# Recognition of a DUF6980 protein by a helical minibinder

The target was a DUF6980 domain-containing protein from Pontibacter, and the sequence used may represent a single domain of it.

Target sequence: MELEQFKELHARFFGKELPEEVTASEEYEAYIDAIHENEECYNWATAEKLKASGFDYEGYCCMMMADKVHESLDEDGEVKYDDPDVIINKWDEGLYGIPVYNGSATMVVINYCPWCGSKLIK

The starting binder was a three-helix miniprotein of 64 residues: GSEESKAEQIAAIVKRILKEFKSPKGIKYAFQFAEDLAKSYGISEESYEKIVAELEEFLKELKQ

Backbone model:
């Protein structure tokens, strides 16, 4: 799917209450698949979401990392410690970890982005 | 942990990564991450092969 087509579909579908005939359509299914499988479409849609939230996403290695770091923060900008939906935490510049929920608050420090492969500082 | 506990941990982490983005590029990096983590934990090659098989089965389920 080309990005221009995706943007038109996004304007029609995103954030709307849609009837079953629309959500069962091939066109809607292609829109959802593009979000999950087309990097250009995902990046654009995610940038729009983060702009609307006022989150400064440009300092991150990719839009997926920016989005997941954004999801790890509460409304005060503090890290959510025991939220099972959080998959990445960021501290200070360049320190990233993946929380492991096995009875204690354990972090697996990472040196490379698991989505884009960029080396995380340093 | 036991080697089995570490292997379960690796599989759980990588499954969370794969749920978010399933493009061919992202899948490649997620599996590369799994290999690096297995080496860091000292997981045997046999156990790593089981992790890979589990992750491949998981990807099939995600595409349904």
């Amino acid at each position: 799917m080309e990005l221009e087509q995706f943007k038109e579909l996004h304007a029609r579908f995103f954030g709307k209450e849609l009837p079953e005939e629309v959500t069962a359509s091939e066109e809607y299914e292609a829109y959802i698949d593009a979000i999950h499988e087309n990097e250009e479409c995902y990046n654009w849609a995610t940038a729009e979401k983060l702009k609307a939230s006022g989150f400064d996403y440009e300092g991150y290695c990719c839009m997926m990392m920016a989005d997941k770091v954004h999801e790890s923060l509460d409304e005060d900008g503090e890290v959510k410690y025991d939220d099972p939906d959080v998959i990445i935490n960021k501290w200070d510049e360049g320190l990233y970890g993946i929380p492991v929920y096995n009875g204690s608050a354990t972090m697996v420090v990472i040196n490379y982005c698991p989505w884009c492969g960029s080396k995380l500082i340093k | 942990g036991s080697e089995e506990s570490k292997a379960e941990q690796i599989a759980a982490i990588v499954k969370r990564i794969l749920k978010e983005f399933k493009s061919p590029k992202g899948i490649k990096y997620a599996f590369q991450f799994a290999e690096d983590l297995a080496k860091s934990y000292g997981i045997s090659e046999e156990s790593y092969e089981k992790i890979v098989a589990e992750l491949e089965e998981f990807l099939k389920e995600l595409k349904q």

The site on the target combined a nonpolar surface, including Ile87, Ile98, Val100, Ile110, Pro114 and Trp115, with a more polar helical region bearing His36, Glu39, Tyr42, Met64 and Lys68. The binder met it with its first two helices and the loop between them.

All structures and binding outcomes described here were computed, not measured. Each variant carried one binder mutation and was compared with the incumbent, the best design up to that point.

## 1. Lys25His

Lys25, in the binder's second helix, formed a salt bridge with target Glu39. The histidine variant showed a loss of predicted affinity and was set aside. Histidine is shorter and mostly neutral, but no reliable pose emerged to show whether the salt bridge accounted for the difference.

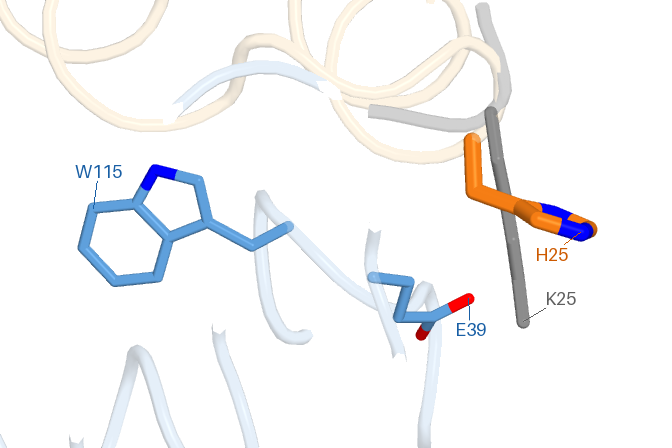
Lys25His laid onto the incumbent's pose, with the old side chain in gray, the new one in orange, and target Glu39 and Trp115 in blue. Each close-up shows one of several predicted models, with close polar atoms joined by dashes; the text goes by what most predictions agree on, which may be fewer bonds.

## 2. Ile17Trp

Ile17, in the first helix, lay against target Pro114 and Trp115 and made a backbone hydrogen bond to the latter. Given tryptophan here, the binder was predicted to bind less readily. Its placement was uncertain, though the large indole may have been hard to accommodate against this target loop.

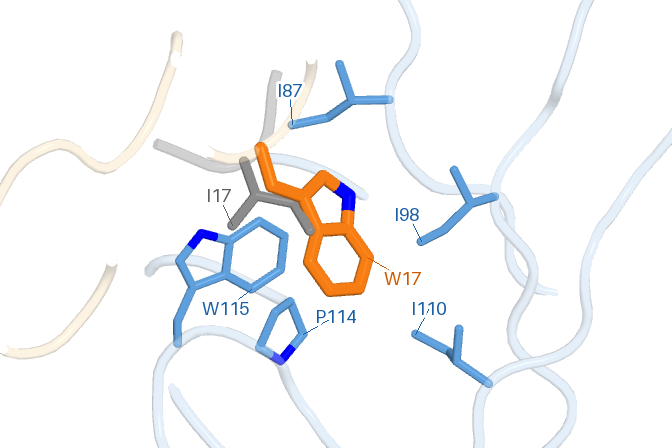
Ile17Trp among target Ile87, Ile98, Ile110, Pro114 and Trp115.

## 3. Ala30Val

Ala30, in the second helix, only grazed target Pro114. With valine, the binder ended up binding about as well as before in the model, and the incumbent stood. The larger side chain still scarcely reached the proline, so it apparently buried little extra surface. Elsewhere, binder Glu20 lost contact with target Met64, and binder Phe21 with target Tyr42.

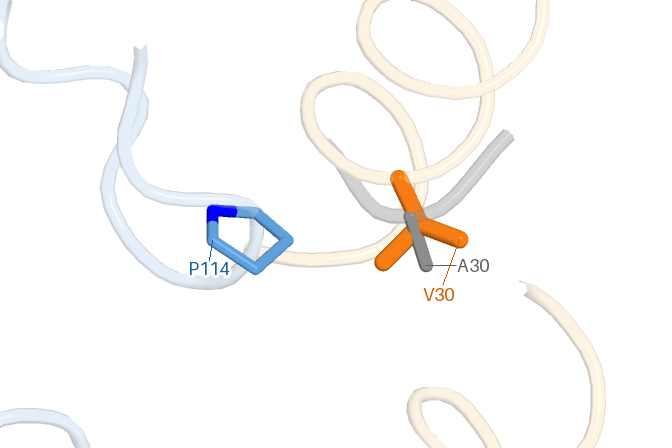
Ala30Val beside target Pro114.

## 4. Arg16Val

Arg16, in the first helix, rested on target Ile87. Mutation to valine hurt predicted binding. No dependable pose was obtained, but a short, branched side chain plausibly could not span the distance that arginine had covered.

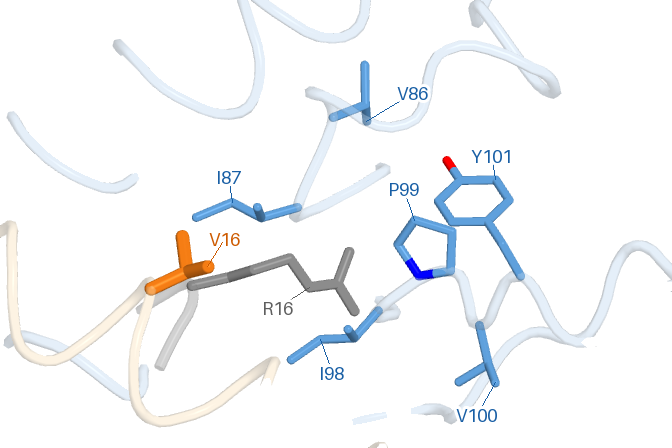
Arg16Val near target Val86, Ile87 and the stretch from Ile98 to Tyr101.

## 5. Tyr29Ser

Tyr29, in the second helix, lay across target Trp115, Cys116 and Gly117. After mutation to serine, the binder was expected to bind as before, and the change was not kept. Serine still touched target Trp115 and hydrogen-bonded to the target backbone at Pro114, Trp115 and Gly117. These polar contacts may have compensated for the missing ring.

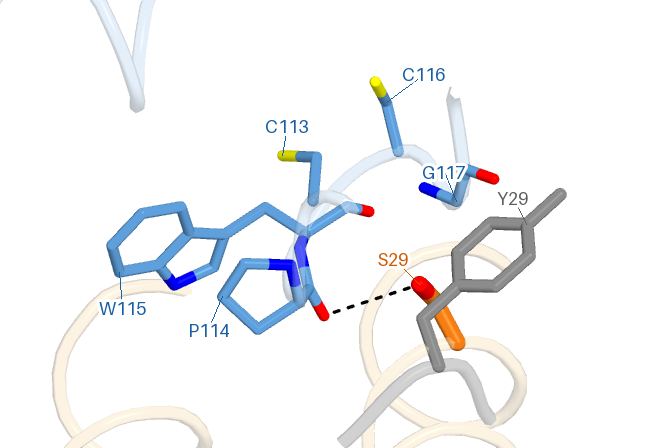
Tyr29Ser against the target loop from Cys113 to Gly117.

## 6. Glu20Ala

Glu20, at the end of the first helix, touched target Met64 and Lys68 and formed a salt bridge with that lysine. With alanine, the binder's computed hold on the target was essentially unchanged, and glutamate stayed. The result suggested that the charge brought little net benefit, although the variant's pose was too uncertain to confirm this.

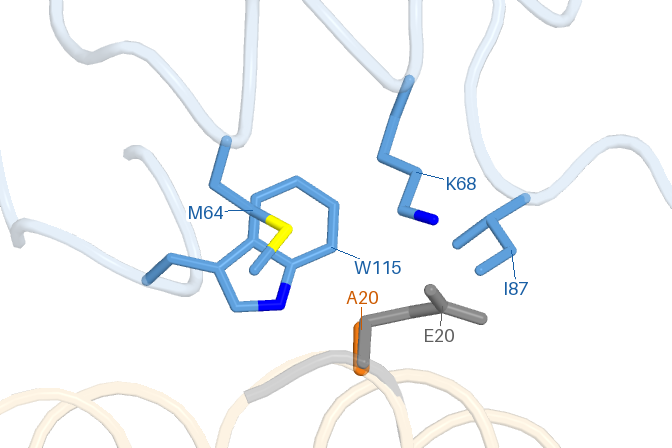
Glu20Ala with target Met64, Lys68, Ile87 and Trp115.

## 7. Ile17Tyr

Tyrosine replaced Ile17, the first helix's contact with target Pro114 and Trp115. Predicted affinity was on a par with that of the incumbent, which was retained.

The tyrosine lay instead against target Ile87 and Ile98 and hydrogen-bonded to the backbone of target Pro99, and the binder shifted. Binder Phe21 and Tyr29 gained target Pro114 and Ile110, respectively, while binder Ile13 lost target Ile98 and binder Glu20 left target Met64 and Lys68. The gains and losses apparently balanced.

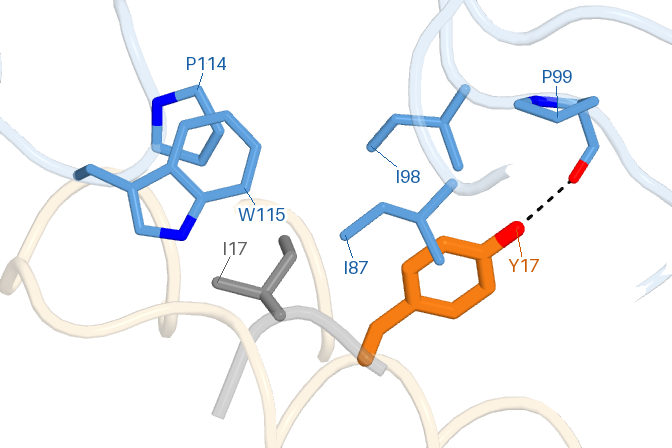
Ile17Tyr with target Ile87, Ile98, Pro99, Pro114 and Trp115.

## 8. Tyr29Asn

Binder Tyr29, whose ring covered the target loop from Trp115 to Gly117, was changed to asparagine. The binder was now predicted to bind more readily, and this variant became the incumbent.

Asn29 touched target Trp115 and hydrogen-bonded to its backbone, while binder Lys22 gained contact with target Glu37. A compact amide suits the exposed peptide groups of a loop. Since serine had also bonded to this loop without benefit, reach and geometry probably mattered more than hydrogen bonding alone.

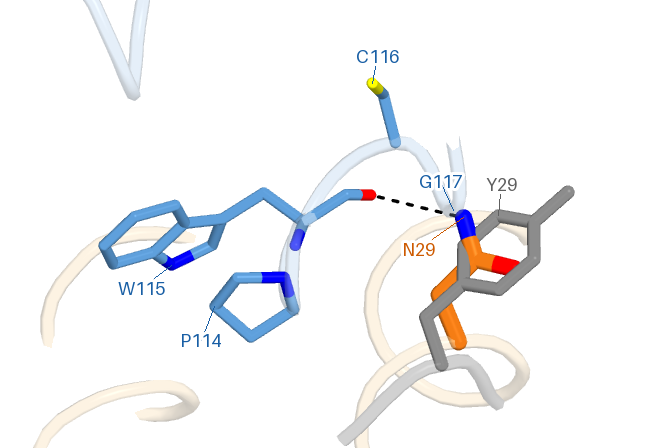
Tyr29Asn beside target Pro114, Trp115, Cys116 and Gly117.

## 9. Gly26Gln

Gly26, in the second helix, made only glancing contact with target Pro114 and Trp115. The glutamine variant ended up with much the same predicted binding and was not adopted. Its side chain settled on target Trp115, but binder Lys22 lost its backbone hydrogen bond with target His36, and the binder's loop lost contact with target Glu37. One change may have offset the others.

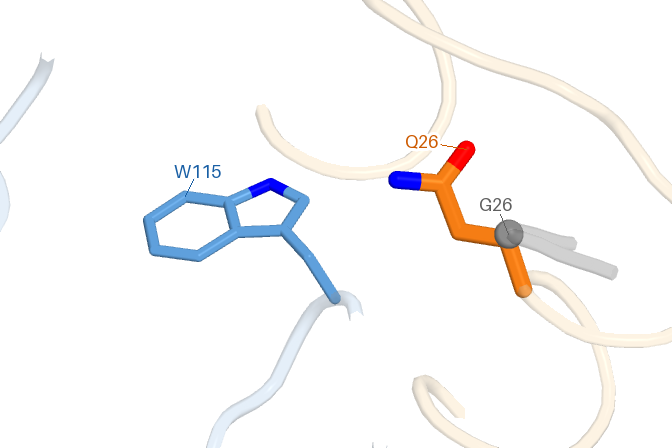
Gly26Gln next to target Trp115.

## 10. Gln9Arg

Gln9, in the first helix, leaned on target Val100. Arginine here was detrimental to modelled binding. It kept that contact, but binder Ile13 lost its own with target Val100, and binder Arg16 lost a hydrogen bond to the backbone of target Pro99. The longer, charged side chain may have unsettled its neighbours along the helix face.

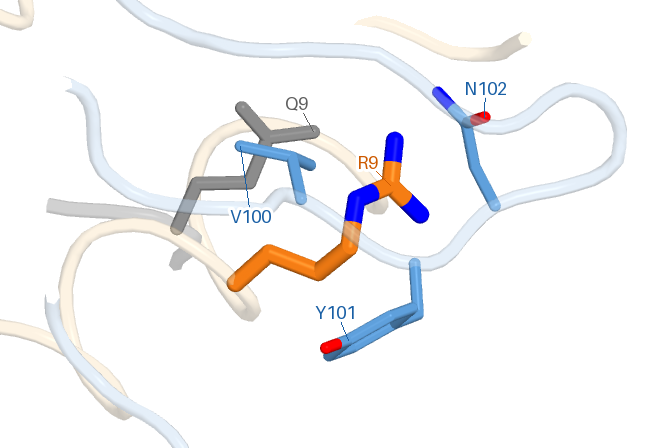
Gln9Arg near target Val100, Tyr101 and Asn102.

## 11. Lys25Arg

In the incumbent, Lys25 of the second helix merely brushed target Glu39. After mutation to arginine, predicted binding stayed about level, and lysine was retained. Arginine did form a salt bridge with target Glu39, but such pairs often gain little over hydration of the separate charges, which may have been the case here.

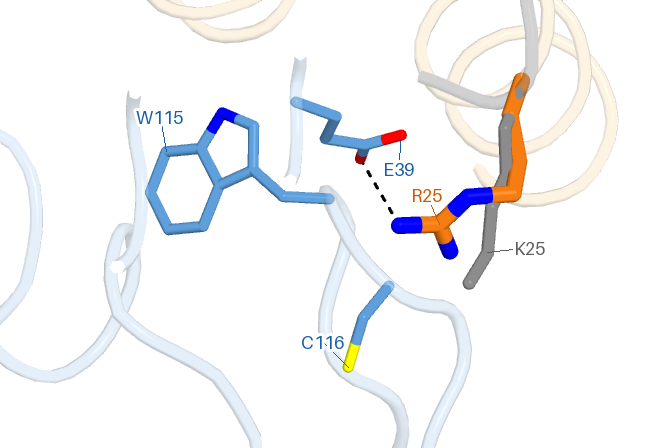
Lys25Arg with target Glu39, Trp115 and Cys116.

## 12. Ser23Glu

Ser23, in the binder's loop, sat against target Glu37. With glutamate, the predicted hold on the target loosened. The new residue hydrogen-bonded to the backbone of target Glu39 but brought its negative charge close to that residue's carboxylate, making repulsion a likely cause. Contacts also changed further away: the first helix gained target Pro84 and Asn102, while binder Arg16 lost target Pro99 and binder Phe21 lost target His36.

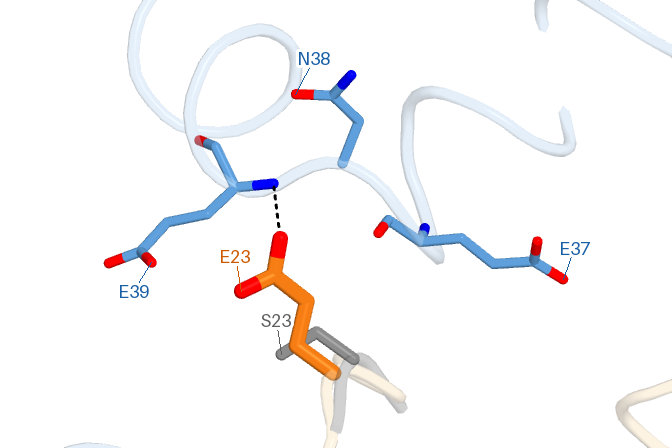
Ser23Glu beside target Glu37, Asn38 and Glu39.

## 13. Lys22Leu

Lys22, in the same loop, touched target Glu37 and shared a backbone-to-backbone hydrogen bond with target His36. The leucine variant roughly matched the incumbent in predicted affinity and did not replace it. The contact with target Glu37 disappeared, but the hydrogen bond, which required no particular side chain, survived and may explain the tolerance.

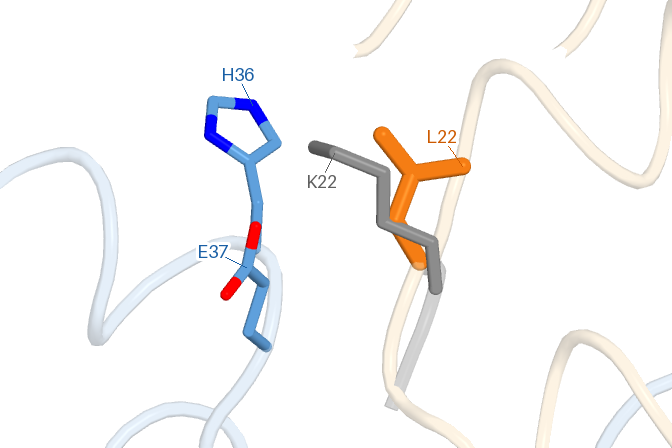
Lys22Leu with target His36 and Glu37.

## 14. Lys22Arg

Binder Lys22, paired through its backbone with target His36 and touching target Glu37, was next exchanged for arginine. In the prediction the binder engaged the target more readily, so Arg22 joined Asn29 in the incumbent.

Arginine preserved the hydrogen bond and also lay against target His36, while binder Phe21 and Ser23 lost contact with target Glu37. Its long side chain and flat guanidinium group may have offered the histidine a better surface than lysine or leucine could.

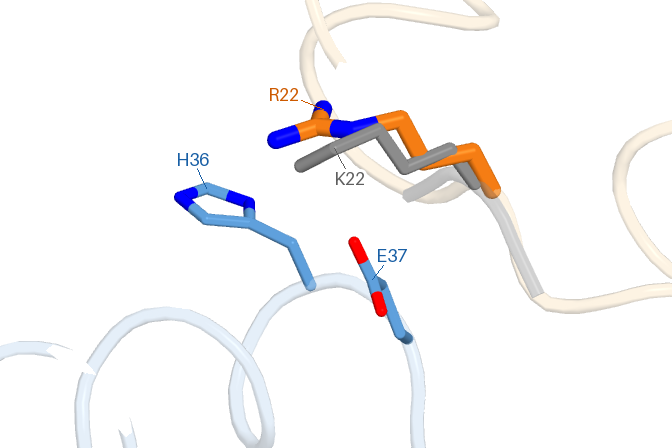
Lys22Arg with target His36 and Glu37.

## 15. Glu20Val

At the end of the first helix, Glu20 now touched target Met64, Lys68 and Ile87, with a salt bridge to the lysine and a backbone hydrogen bond to target His36. With valine, the computed hold on the target tightened greatly, and the mutation was carried forward.

Val20 kept the backbone bond and nestled among target Tyr42, Met64, Lys68 and Trp115. Despite the lysine's charge, this spot seemed to act as a hydrophobic pocket, lined by aromatic rings, a thioether and the lysine's methylene groups. Valine could probably fill it without the cost of stripping water from a carboxylate.

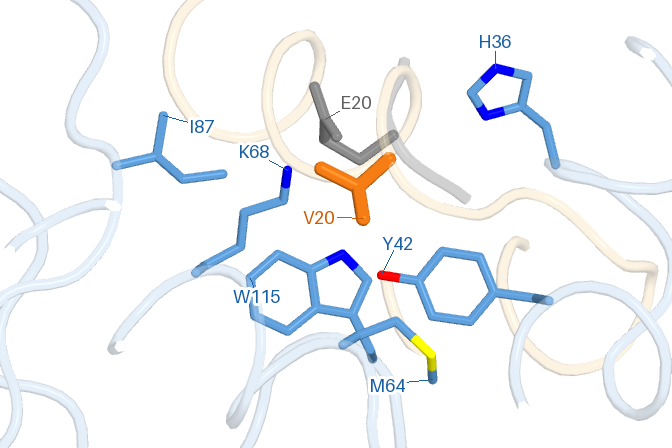
Glu20Val among target His36, Tyr42, Met64, Lys68, Ile87 and Trp115.

## 16. Lys25Arg

In the new incumbent, Lys25 of the second helix had no persistent partner on the target. Arginine made no appreciable difference to predicted binding and was again left out. It formed a salt bridge with target Glu39 and a hydrogen bond to the backbone of target Cys116. Binder Phe21 meanwhile gained target Trp115 but lost target His36 and Asn38, which suggested an exchange of contacts with little net value.

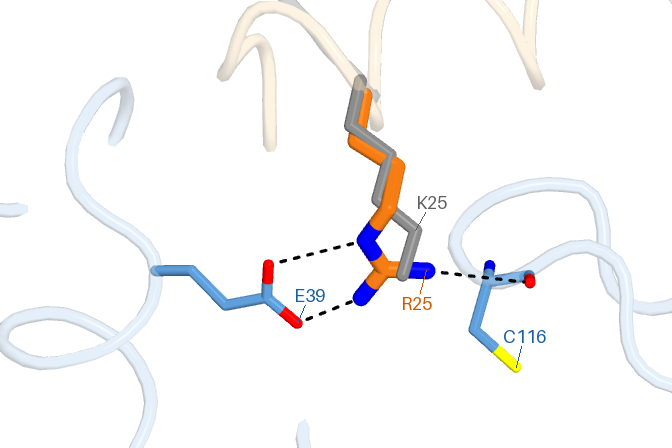
Lys25Arg near target Glu39 and Cys116.

## 17. Ile17Met

Ile17, in the first helix, still rested on target Pro114 and Trp115. After mutation to methionine, the binder was expected to bind more loosely. Both the packing partners and the backbone hydrogen bond to target Trp115 were preserved, so the contacts did not explain the loss. The cost of ordering a more flexible side chain was one possibility.

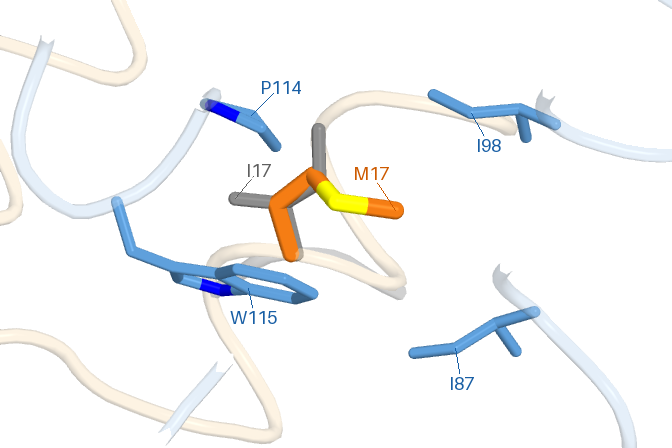
Ile17Met with target Ile87, Ile98, Pro114 and Trp115.

## 18. Val20Ala

Binder Val20 occupied the space among target Tyr42, Met64, Lys68 and Trp115. With alanine, the modelled hold on the target weakened. Of those partners only Met64 remained, and binder residues 19 and 20 both lost their backbone hydrogen bonds to target His36. A methyl group was probably too small for the pocket, consistent with alanine having earlier done no better than glutamate.

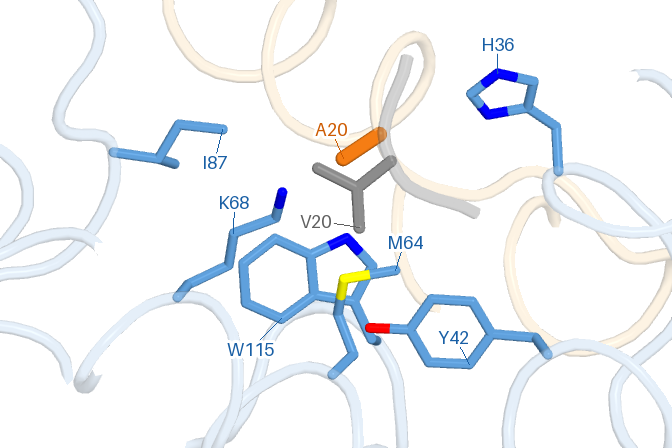
Val20Ala among target His36, Tyr42, Met64, Lys68, Ile87 and Trp115.

## 19. Ile17Arg

Arginine replaced Ile17 where the first helix met target Pro114 and Trp115. The variant suffered a large loss of predicted affinity and was discarded. It could not be placed reliably on the target, and the likely reason was the penalty for bringing a long, charged side chain into nonpolar surroundings.

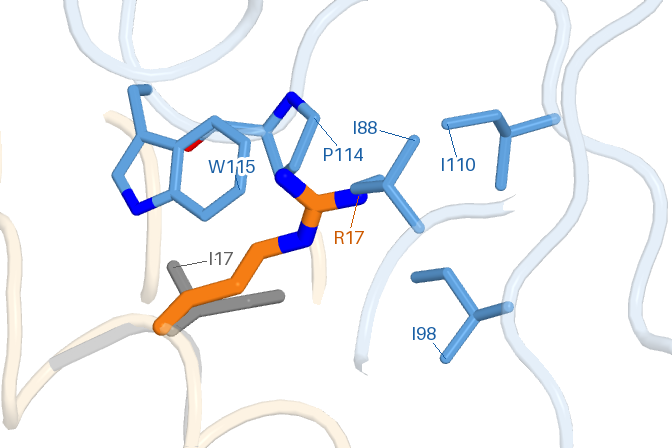
Ile17Arg laid onto the incumbent's pose, with target Ile88, Ile98, Ile110, Pro114 and Trp115.

## The resulting design

The best design was variant 15, which combined Tyr29Asn, Lys22Arg and Glu20Val. Its predicted binding was far better than that of the starting binder, and its interface was modelled with confidence.

Final sequence: GSEESKAEQIAAIVKRILKVFRSPKGIKNAFQFAEDLAKSYGISEESYEKIVAELEEFLKELKQ

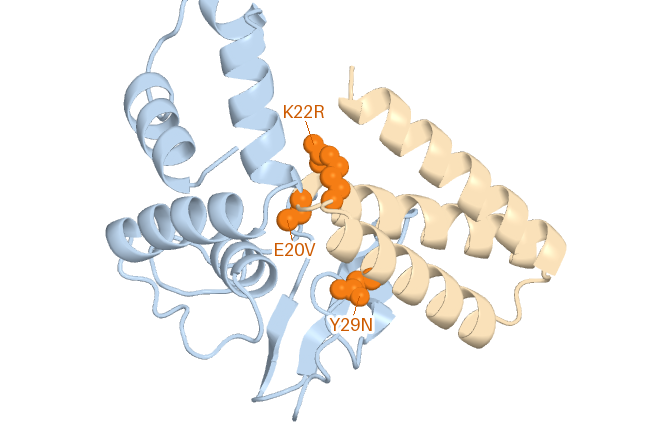
The final complex, with the target in pale blue, the binder in pale orange, and the side chains of binder Val20, Arg22 and Asn29 as orange spheres.

## What the target wants from a binder

The predictions favored well-fitted nonpolar side chains on the first helix. Valine at binder position 20, among target Tyr42, Met64, Lys68 and Trp115, gave the largest gain. At position 17, against target Pro114 and Trp115, nothing tried surpassed isoleucine, and tyrosine matched it only with a shifted pose. Binder Ile13, Phe21, Phe33 and Leu37 supplied further hydrophobic contact, although they were never varied.

Around this core, the predictions favored polar residues able to engage the target's backbone: binder Asn29 at target Trp115, binder Arg16 at target Val86 and Pro99, and binder Arg22, which both paired with and lay against target His36.

They disfavored arginine above all at binder position 17, along with tryptophan and methionine there. Other changes to avoid were Val20Ala, Arg16Val, Gln9Arg, Lys25His and a glutamate at position 23, beside the target's acidic residues. An added salt bridge to target Glu39 brought no predicted gain, and the one to target Lys68 was better exchanged for hydrophobic fit.